The target is Transcription activator effector binding, from Hexamita inflata.

Target sequence: MCSIYMQIENIESIHGYAMSAEASYSESPNLHYALCGKVTNLNLREALFVFQCLDTPVVLSNPKCKYMCLIGKYHPLDSIDGVQQHTIPGGKVLTLIHQGSHGSVEPTYAKLMEEVQKKQLKLRSAPFQIYLNDCTEVKEEDQLTKVCVPIE

Starting binder sequence: GRKFELDGKIYDTREEVIDAAIKSARSRSSEALAPVIDAFEEKLKGVDDELLSDAAMVLYRARRIFGR

Computed backbone of the complex, before any changes:
């Protein structure tokens, strides 16, 4: 799997519907399900499912993290009761694909932050992750998540 | 009559496709998700026939991403 290769990419902005929480990372699926339930009238077959940790630094092992769950890309966005509108601004990102359970993702963030420090890169905004295994059923150990660190 | 689709399988009734999606989500979810999945089931019961397959697939996608 090519997930061990860090890349610098340019991405377009991700516009979407979101909900935020202050909870453990392990509870974030509850928020994703809740968000899906509020947007069932949208075509979500090709949507991106995104998690963004708003804490600085990102420590997903904390029992209480501030984070946002996002379903994108949609534009324009409609007002939906109980749902936030959120944009992850496009631009340069340092990325690494995490293979494995979502609960094991923190070392992947650590690898990215080590590279940021090593190359003296400047952070632009909060890191986020995009879930890639949304069209086929895979075992937990074969799940793929793209972890993205916005840089200048 | 109208057929309903979930992940390549065809169902003859609304009840069958809703039950398939909900059973799949419940079987792969922690007990903590039960109230959220129950609420999702009630939403699916209210979805128009022409949208139901897409709405049921939303829950199925969530299960594929976040299920155990």
């Amino acid at each position: 799997m090519c997930s061990i290769y860090m890349q610098i990419e340019n991405i377009e902005s991700i516009h979407g519907y979101a909900m935020s929480a202050e909870a453990s990372y392990s509870e974030s699926p509850n928020l994703h399900y809740a968000l899906c339930g509020k947007v069932t009238n949208l075509n979500l077959r090709e949507a991106l499912f995104v998690f963004q940790c708003l804490d600085t630094p990102v420590v997903l092992s904390n029992p209480k993290c501030k984070y946002m769950c996002l379903i994108g890309k949609y534009h324009p966005l409609d007002s939906i009761d109980g749902v936030q509108q959120h944009t992850i601004p496009g631009g340069k990102v340092l990325t690494l694909i995490h293979q494995g359970s979502h609960g094991s993702v923190e070392p992947t963030y650590a690898k990215l932050m080590e590279e940021v420090q090593k190359k003296q890169l400047k952070l632009r905004s909060a890191p986020f992750q995009i879930y890639l295994n949304d069209c086929t059923e895979v075992k937990e150990e074969d799940q793929l998540t793209k972890v993205c660190v916005p840089i200048e | 009559g109208r057929k309903f689709e979930l992940d390549g399988k065809i169902y003859d009734t609304r009840e069958e496709v809703i039950d398939a999606a909900i059973k799949s989500a419940r079987s792969r979810s922690s007990e903590a998700l039960a109230p959220v999945i129950d609420a999702f089931e009630e939403k699916l019961k209210g979805v128009d026939d022409e949208l139901l397959s897409d709405a049921a697939m939303v829950l199925y996608r969530a299960r594929r991403i976040f299920g155990r």

All structures and binding outcomes described here are computational predictions, and none has been measured.

## Step 1: F66T

F66T, in the binder's third helix, is computed to be unfavorable. Phe66 packs against the target's Pro29, His32, His102 and Tyr131, a group of rings well suited to an aromatic partner. With the small, polar threonine, no reliable binding pose emerges, probably because that packing is lost. The starting design remains the current lead.

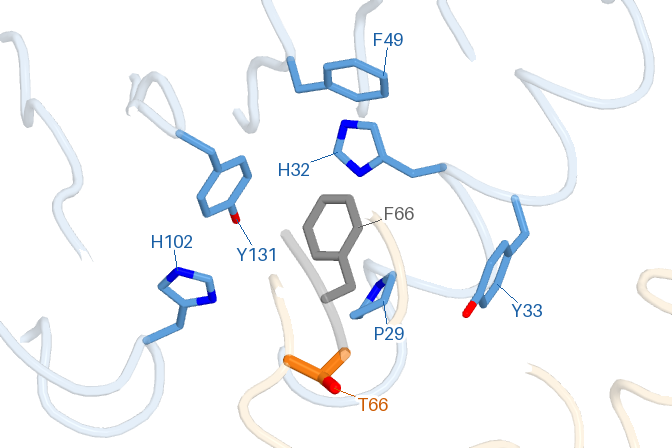
F66T beside target Pro29, His32, His102 and Tyr131, with the old side chain in gray, the new one in orange and target residues in blue. These views use one predicted model apiece and draw its polar contacts as dashes; the discussion ignores those that don't recur across predictions.

## Step 2: K43Q

The second-helix mutation K43Q scores below the current lead. Lys43 only grazes the target's Gly37 and Thr40, yet the glutamine variant cannot be placed on the target with confidence. Lysine's reach or positive charge may matter, although such light contact does not settle the question. Lys43 stays.

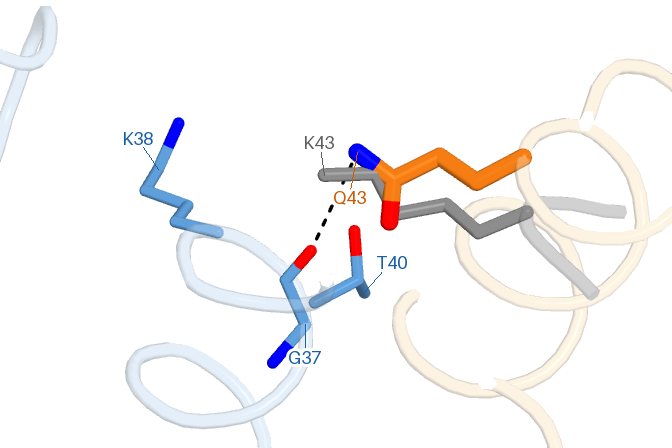
K43Q near target Gly37, Lys38 and Thr40.

## Step 3: E5W

With E5W in its first strand, the design is expected to be a weaker binder. Glu5 forms a salt bridge with Arg45 in a target loop. Tryptophan is bulky and uncharged, so losing this charge pair is a likely reason why the variant's pose becomes uncertain. Glu5 is kept.

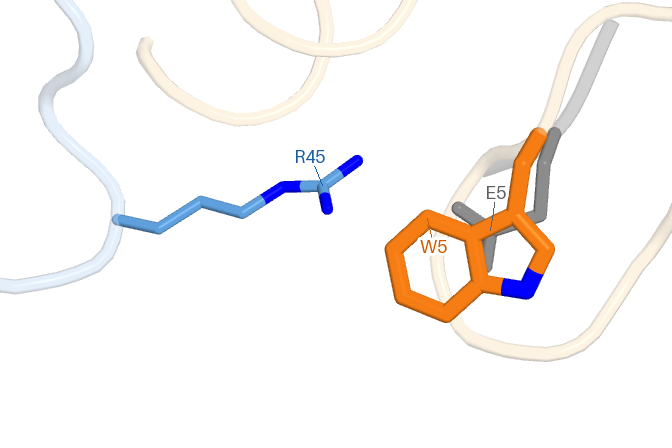
E5W beside target Arg45.

## Step 4: V58I

V58I, in the third helix, scores above the starting design. Like valine, isoleucine packs against the target's Cys36 and Leu44, and its extra carbon may fill this hydrophobic patch more fully. A helical turn away, binder Ala62 also gains contact with target Phe49. This variant becomes the current lead.

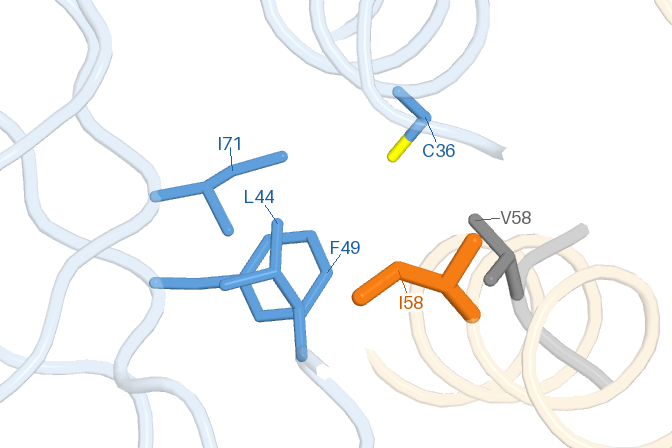
V58I among target Cys36, Leu44, Phe49 and Ile71.

## Step 5: R2I

R2I, in the loop at the binder's N-terminus, is computed to be strongly unfavorable. Arg2 has no lasting contact with the target, so the contacts do not explain why the variant lacks a dependable pose. Swapping a charged side chain for a hydrophobic one might affect the binder itself. The mutation is dropped.

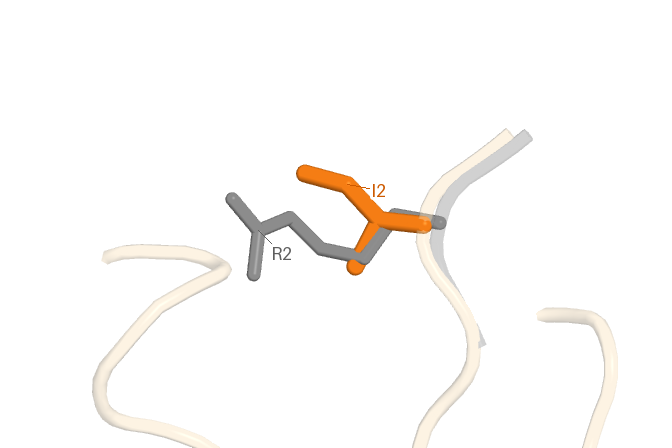
R2I, with the variant laid onto the current lead's pose and no target residue close enough to draw.

## Step 6: S29Y

The loop mutation S29Y is expected to give a much weaker binder. Ser29 just brushes the target's Tyr33, and with tyrosine in its place no convincing complex is predicted. One possibility is that the large ring crowds a spot where serine fits easily. Ser29 stays.

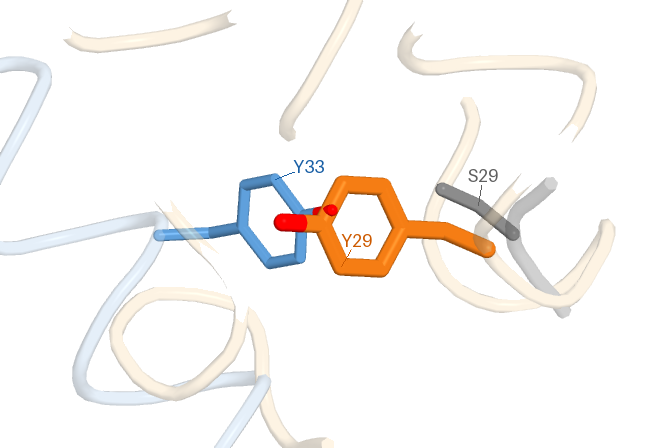
S29Y near target Tyr33, with the variant overlaid on the current lead's pose.

## Step 7: F66V

F66V scores far below the current lead. The packing of Phe66 against target Pro29, His32, His102 and Tyr131 again gives way to an uncertain pose. Valine resembles threonine in shape but is nonpolar, so the two results suggest that hydrophobicity alone is not enough here. Both residues are also beta-branched, which tends to suit helices less well. Phe66 is retained.

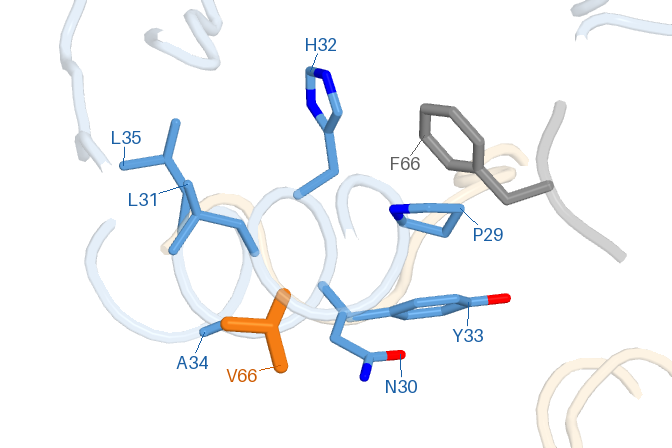
F66V superimposed on the current lead's pose, beside the target stretch from Pro29 to Leu35.

## Step 8: G67M

Just past the third helix, G67M is computed to be highly unfavorable. Gly67 makes only glancing contact with target Tyr33, and the methionine variant has no well-defined placement. A long side chain may not fit here, or the end of the helix may need glycine's backbone freedom. The current lead keeps Gly67.

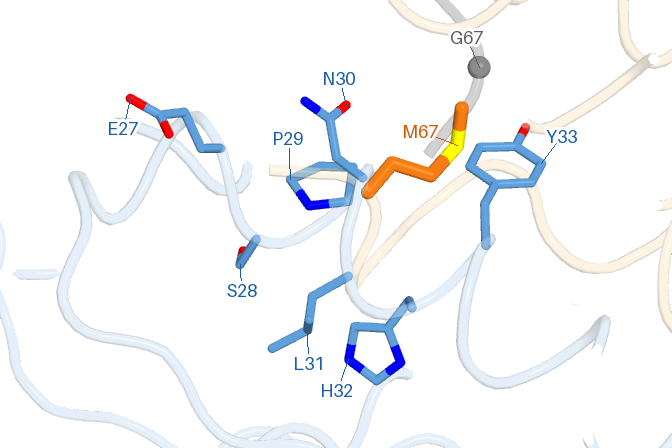
G67M laid onto the current lead's pose, beside target residues Glu27 through Tyr33.

## Step 9: D7V

D7V, in a binder loop, scores below the current lead. Asp7 holds no consistent contact with the target, yet valine leaves the binding pose in doubt. The contacts offer no explanation, though aspartate often helps shape turns and may do so here. Asp7 stays.

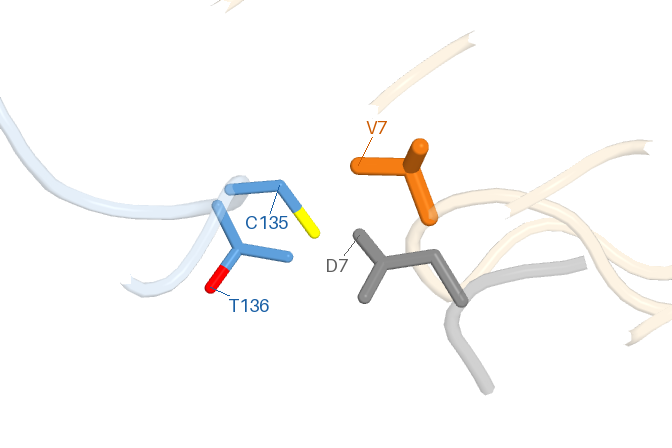
D7V with target Cys135 and Thr136.

## Step 10: R63F

With R63F in the third helix, the design is expected to be a stronger binder. Arg63 forms a salt bridge with target Glu137, whereas Phe63 packs against target Tyr33. Binder Phe40 now touches Tyr33 as well, the backbone of Phe66 hydrogen-bonds to it, and binder Arg64 rests against Glu137.

In exchange, the binder loses the salt bridge from its Arg28 to Glu137, and its Leu33 and Leu59 lose contact with target Asn30 and Tyr33, respectively. Aromatic packing around Tyr33 appears to outweigh these losses. R63F joins V58I in the current lead.

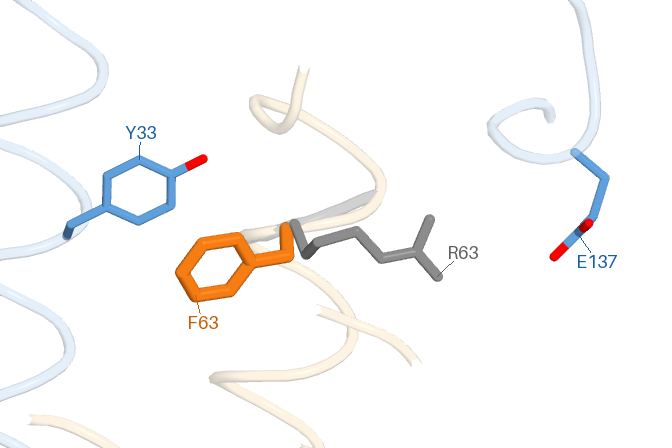
R63F with target Tyr33 and Glu137.

## Step 11: I65M

I65M, late in the third helix, scores far below the current lead. Ile65 lies against the target's Phe49 and Tyr131, while its backbone hydrogen-bonds to target Gln143. Methionine is also hydrophobic, but it yields no trustworthy pose. These rings may need the compact, branched shape of isoleucine more than a long, flexible chain. Ile65 is kept.

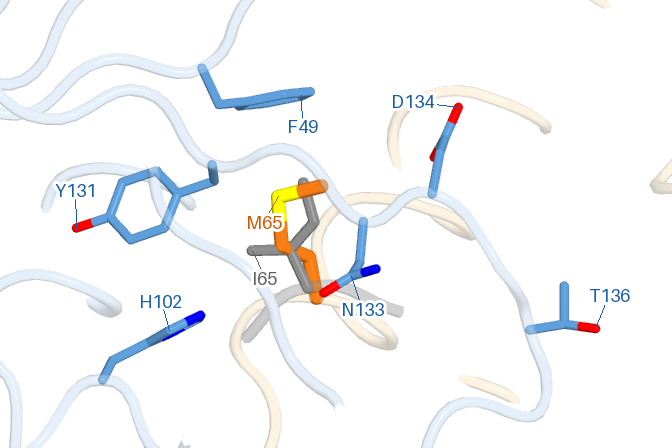
I65M near target Phe49, His102, Tyr131 and Asp134.

## Step 12: F66L

F66L is expected to make a much weaker binder. In the current lead, Phe66 contacts target Pro29, His32, Tyr33 and Tyr131. Leucine holds on to the last three and reaches target Phe49, but loses Pro29 and the backbone hydrogen bond to Tyr33. A new salt bridge between binder Arg68 and target Glu140 does not compensate. Together with threonine and valine, this points to a need for a broad aromatic ring, and Phe66 stays.

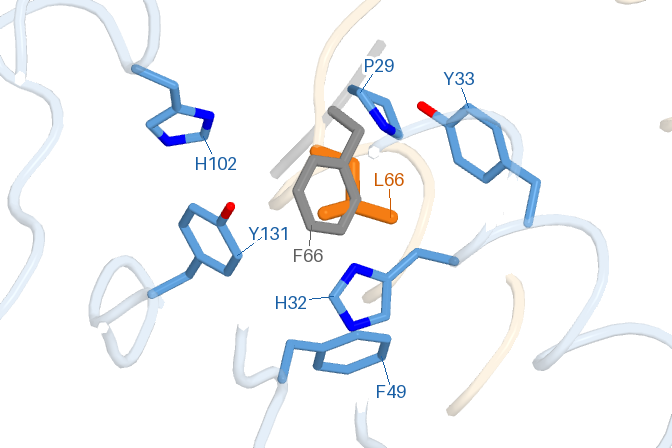
F66L among target Pro29, His32, Tyr33, Phe49, His102 and Tyr131.

## Step 13: L59I

The third-helix mutation L59I is computed to be favorable. Leu59 has had no steady partner on the target since R63F, while Ile59 packs against target Thr40. The two side chains are isomers, so the benefit plausibly comes from shape, with a branch nearer the backbone meeting the threonine. L59I is carried into the current lead.

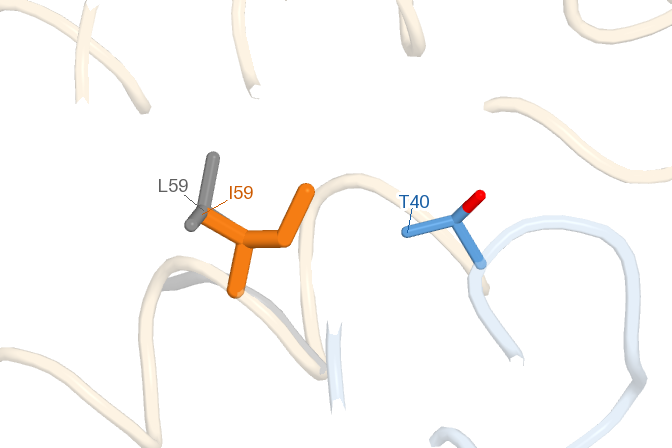
L59I beside target Thr40.

## Step 14: D54L

D54L, earlier in the same helix, scores below the current lead. Asp54 packs against target Asn43 and Arg45 and forms a salt bridge with the arginine. Leucine preserves the packing but cannot pair with the charge, which makes the missing salt bridge the likeliest cause. As with E5W, removing an acidic partner of Arg45 carries a cost, so Asp54 is retained.

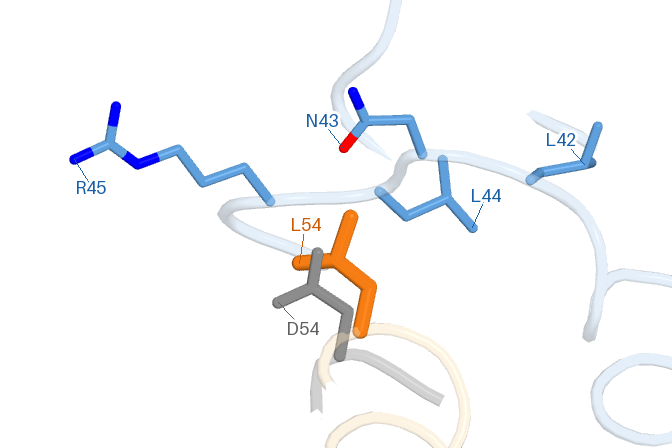
D54L along target Leu42, Asn43, Leu44 and Arg45.

## Step 15: F63E

F63E is computed to be very unfavorable. Glutamate still touches target Tyr33, as Phe63 does, and even hydrogen-bonds to it, while binder Leu33 regains target Asn30. However, binder Lys43 loses its packing and hydrogen bond with the backbone of target Gly37, and the backbone of binder Phe66 loses its bond to Tyr33. With both arginine and glutamate scoring below phenylalanine, this site seems to prefer a nonpolar ring to either charge. Phe63 stays.

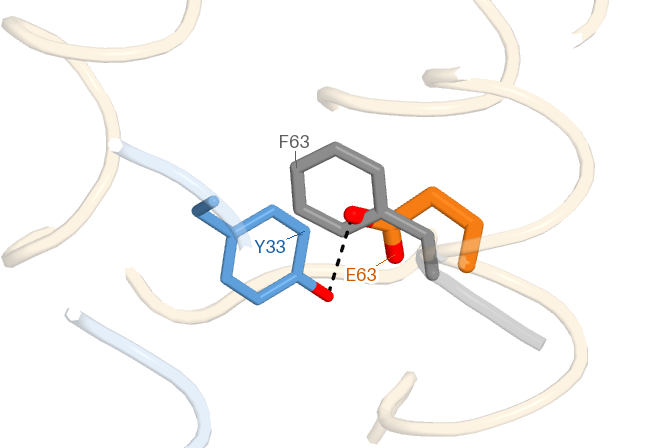
F63E beside target Tyr33.

## Step 16: L33H

L33H, in the binder's second helix, scores above the current lead. Histidine keeps leucine's contact with target Tyr33 and adds a hydrogen bond to target Asn30. Binder Phe66 meanwhile gives up its backbone bond to Tyr33 and its contact with target His102. A ring that can both pack and hydrogen-bond probably suits this partly polar patch well enough to offset those losses. The current lead takes on His33.

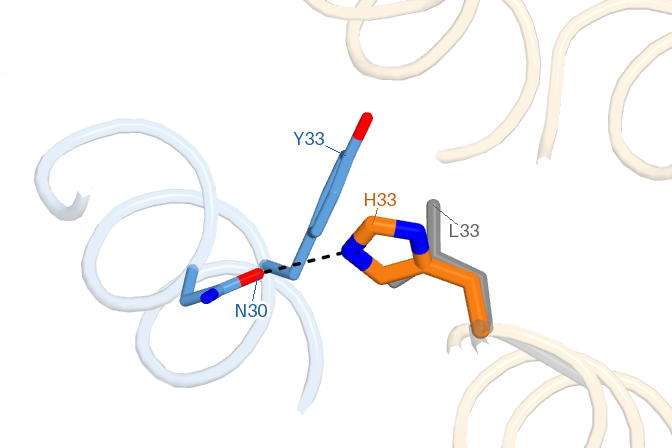
L33H with target Asn30 and Tyr33.

## Step 17: A55V

The third-helix variant A55V is expected to be a weaker binder. Alanine and valine both rest against target Thr40, so the contacts do not account for the difference. Valine's greater bulk or lower helix propensity could be responsible. Ala55 is kept.

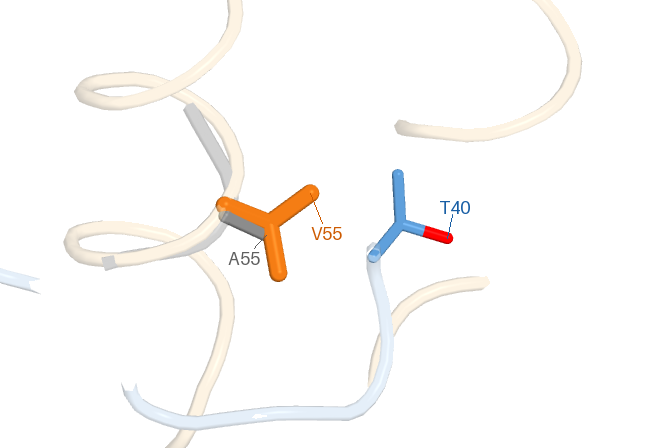
A55V beside target Thr40.

## Step 18: A62F

A62F, also in the third helix, scores far below the current lead. Ala62 sits against target Tyr33 and Phe49, and phenylalanine extends that contact to His32 and Cys36. Elsewhere, binder His33 loses its hydrogen bond to target Asn30, and binder Phe40 and Ala55 lose contact with target Tyr33 and Thr40, respectively. The ring may act as a wedge, gaining local contact while displacing other parts of the interface. Ala62 stays.

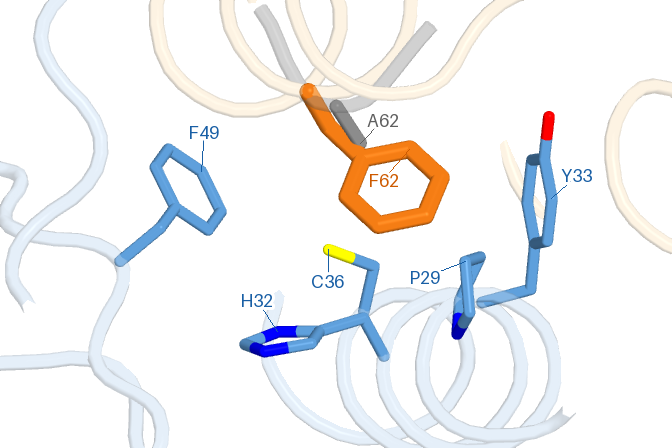
A62F among target Pro29, His32, Tyr33, Cys36 and Phe49.

## Step 19: I58L

I58L is computed to be favorable. Leucine meets the same target residues as isoleucine, namely Cys36, Leu44 and Phe49, while binder Phe40 loses contact with target Gly37. No new contact explains the gain. Leucine may keep the size advantage of isoleucine over valine while fitting the patch or the helix more comfortably. Leu58 replaces Ile58 in the current lead.

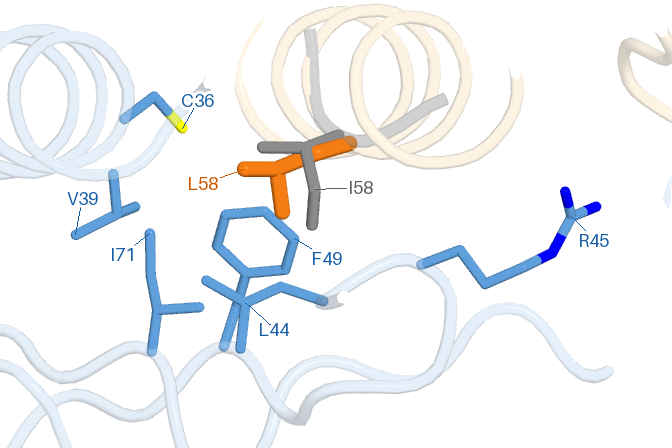
I58L among target Cys36, Val39, Leu44, Phe49 and Ile71.

## What the predictions favor

The best design of the series carries L33H, V58L, L59I and R63F relative to the start. It is expected to be a much stronger binder, and its interface is predicted with confidence.

Final binder sequence: GRKFELDGKIYDTREEVIDAAIKSARSRSSEAHAPVIDAFEEKLKGVDDELLSDAAMLIYRAFRIFGR

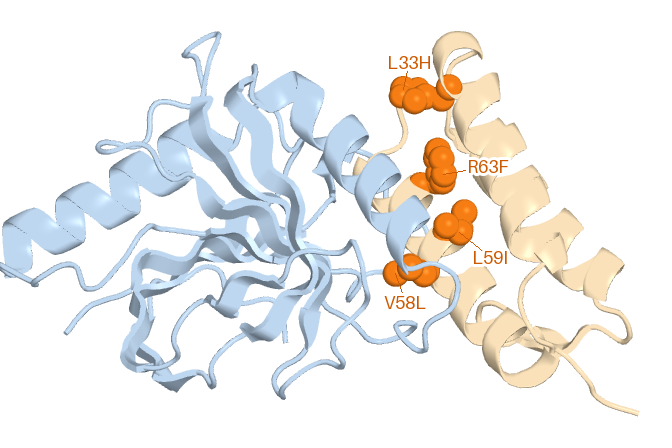
The whole final complex, with the target in pale blue, the binder in pale orange and the side chains that differ from the start as orange spheres.

The predictions favor a binder whose third helix presents a closely fitted hydrophobic face. Phe66 supplies an aromatic ring for target Pro29, His32, Tyr33, Phe49 and Tyr131, and Ile65 a branched side chain for Phe49 and Tyr131. Leucine is the best residue tried at position 58, against target Cys36, Leu44 and Phe49. Isoleucine is preferred at 59, although its contact with target Thr40 does not persist in the final model.

The target's Tyr33 is a hub, surrounded by binder His33, Val36, Phe40, Ala62 and Phe63. Here the predictions favor an aromatic residue at 63 and a polar ring at 33 that also reaches target Asn30. Target Arg45 is best served by acidic side chains at binder positions 5 and 54. The binder also hydrogen-bonds to the target's backbone, through Lys43 to Gly37 and through Arg61 to Arg45 and Ala47.

The changes to avoid in the binder, by these predictions, are smaller side chains at 66, methionine at 65, charge at 63, loss of the acids facing Arg45 and added bulk at 29, 55, 62 or 67. Lys43 is worth keeping too, as are Arg2 and Asp7, where hydrophobic replacements are computed to be unfavorable even though neither residue steadily touches the target.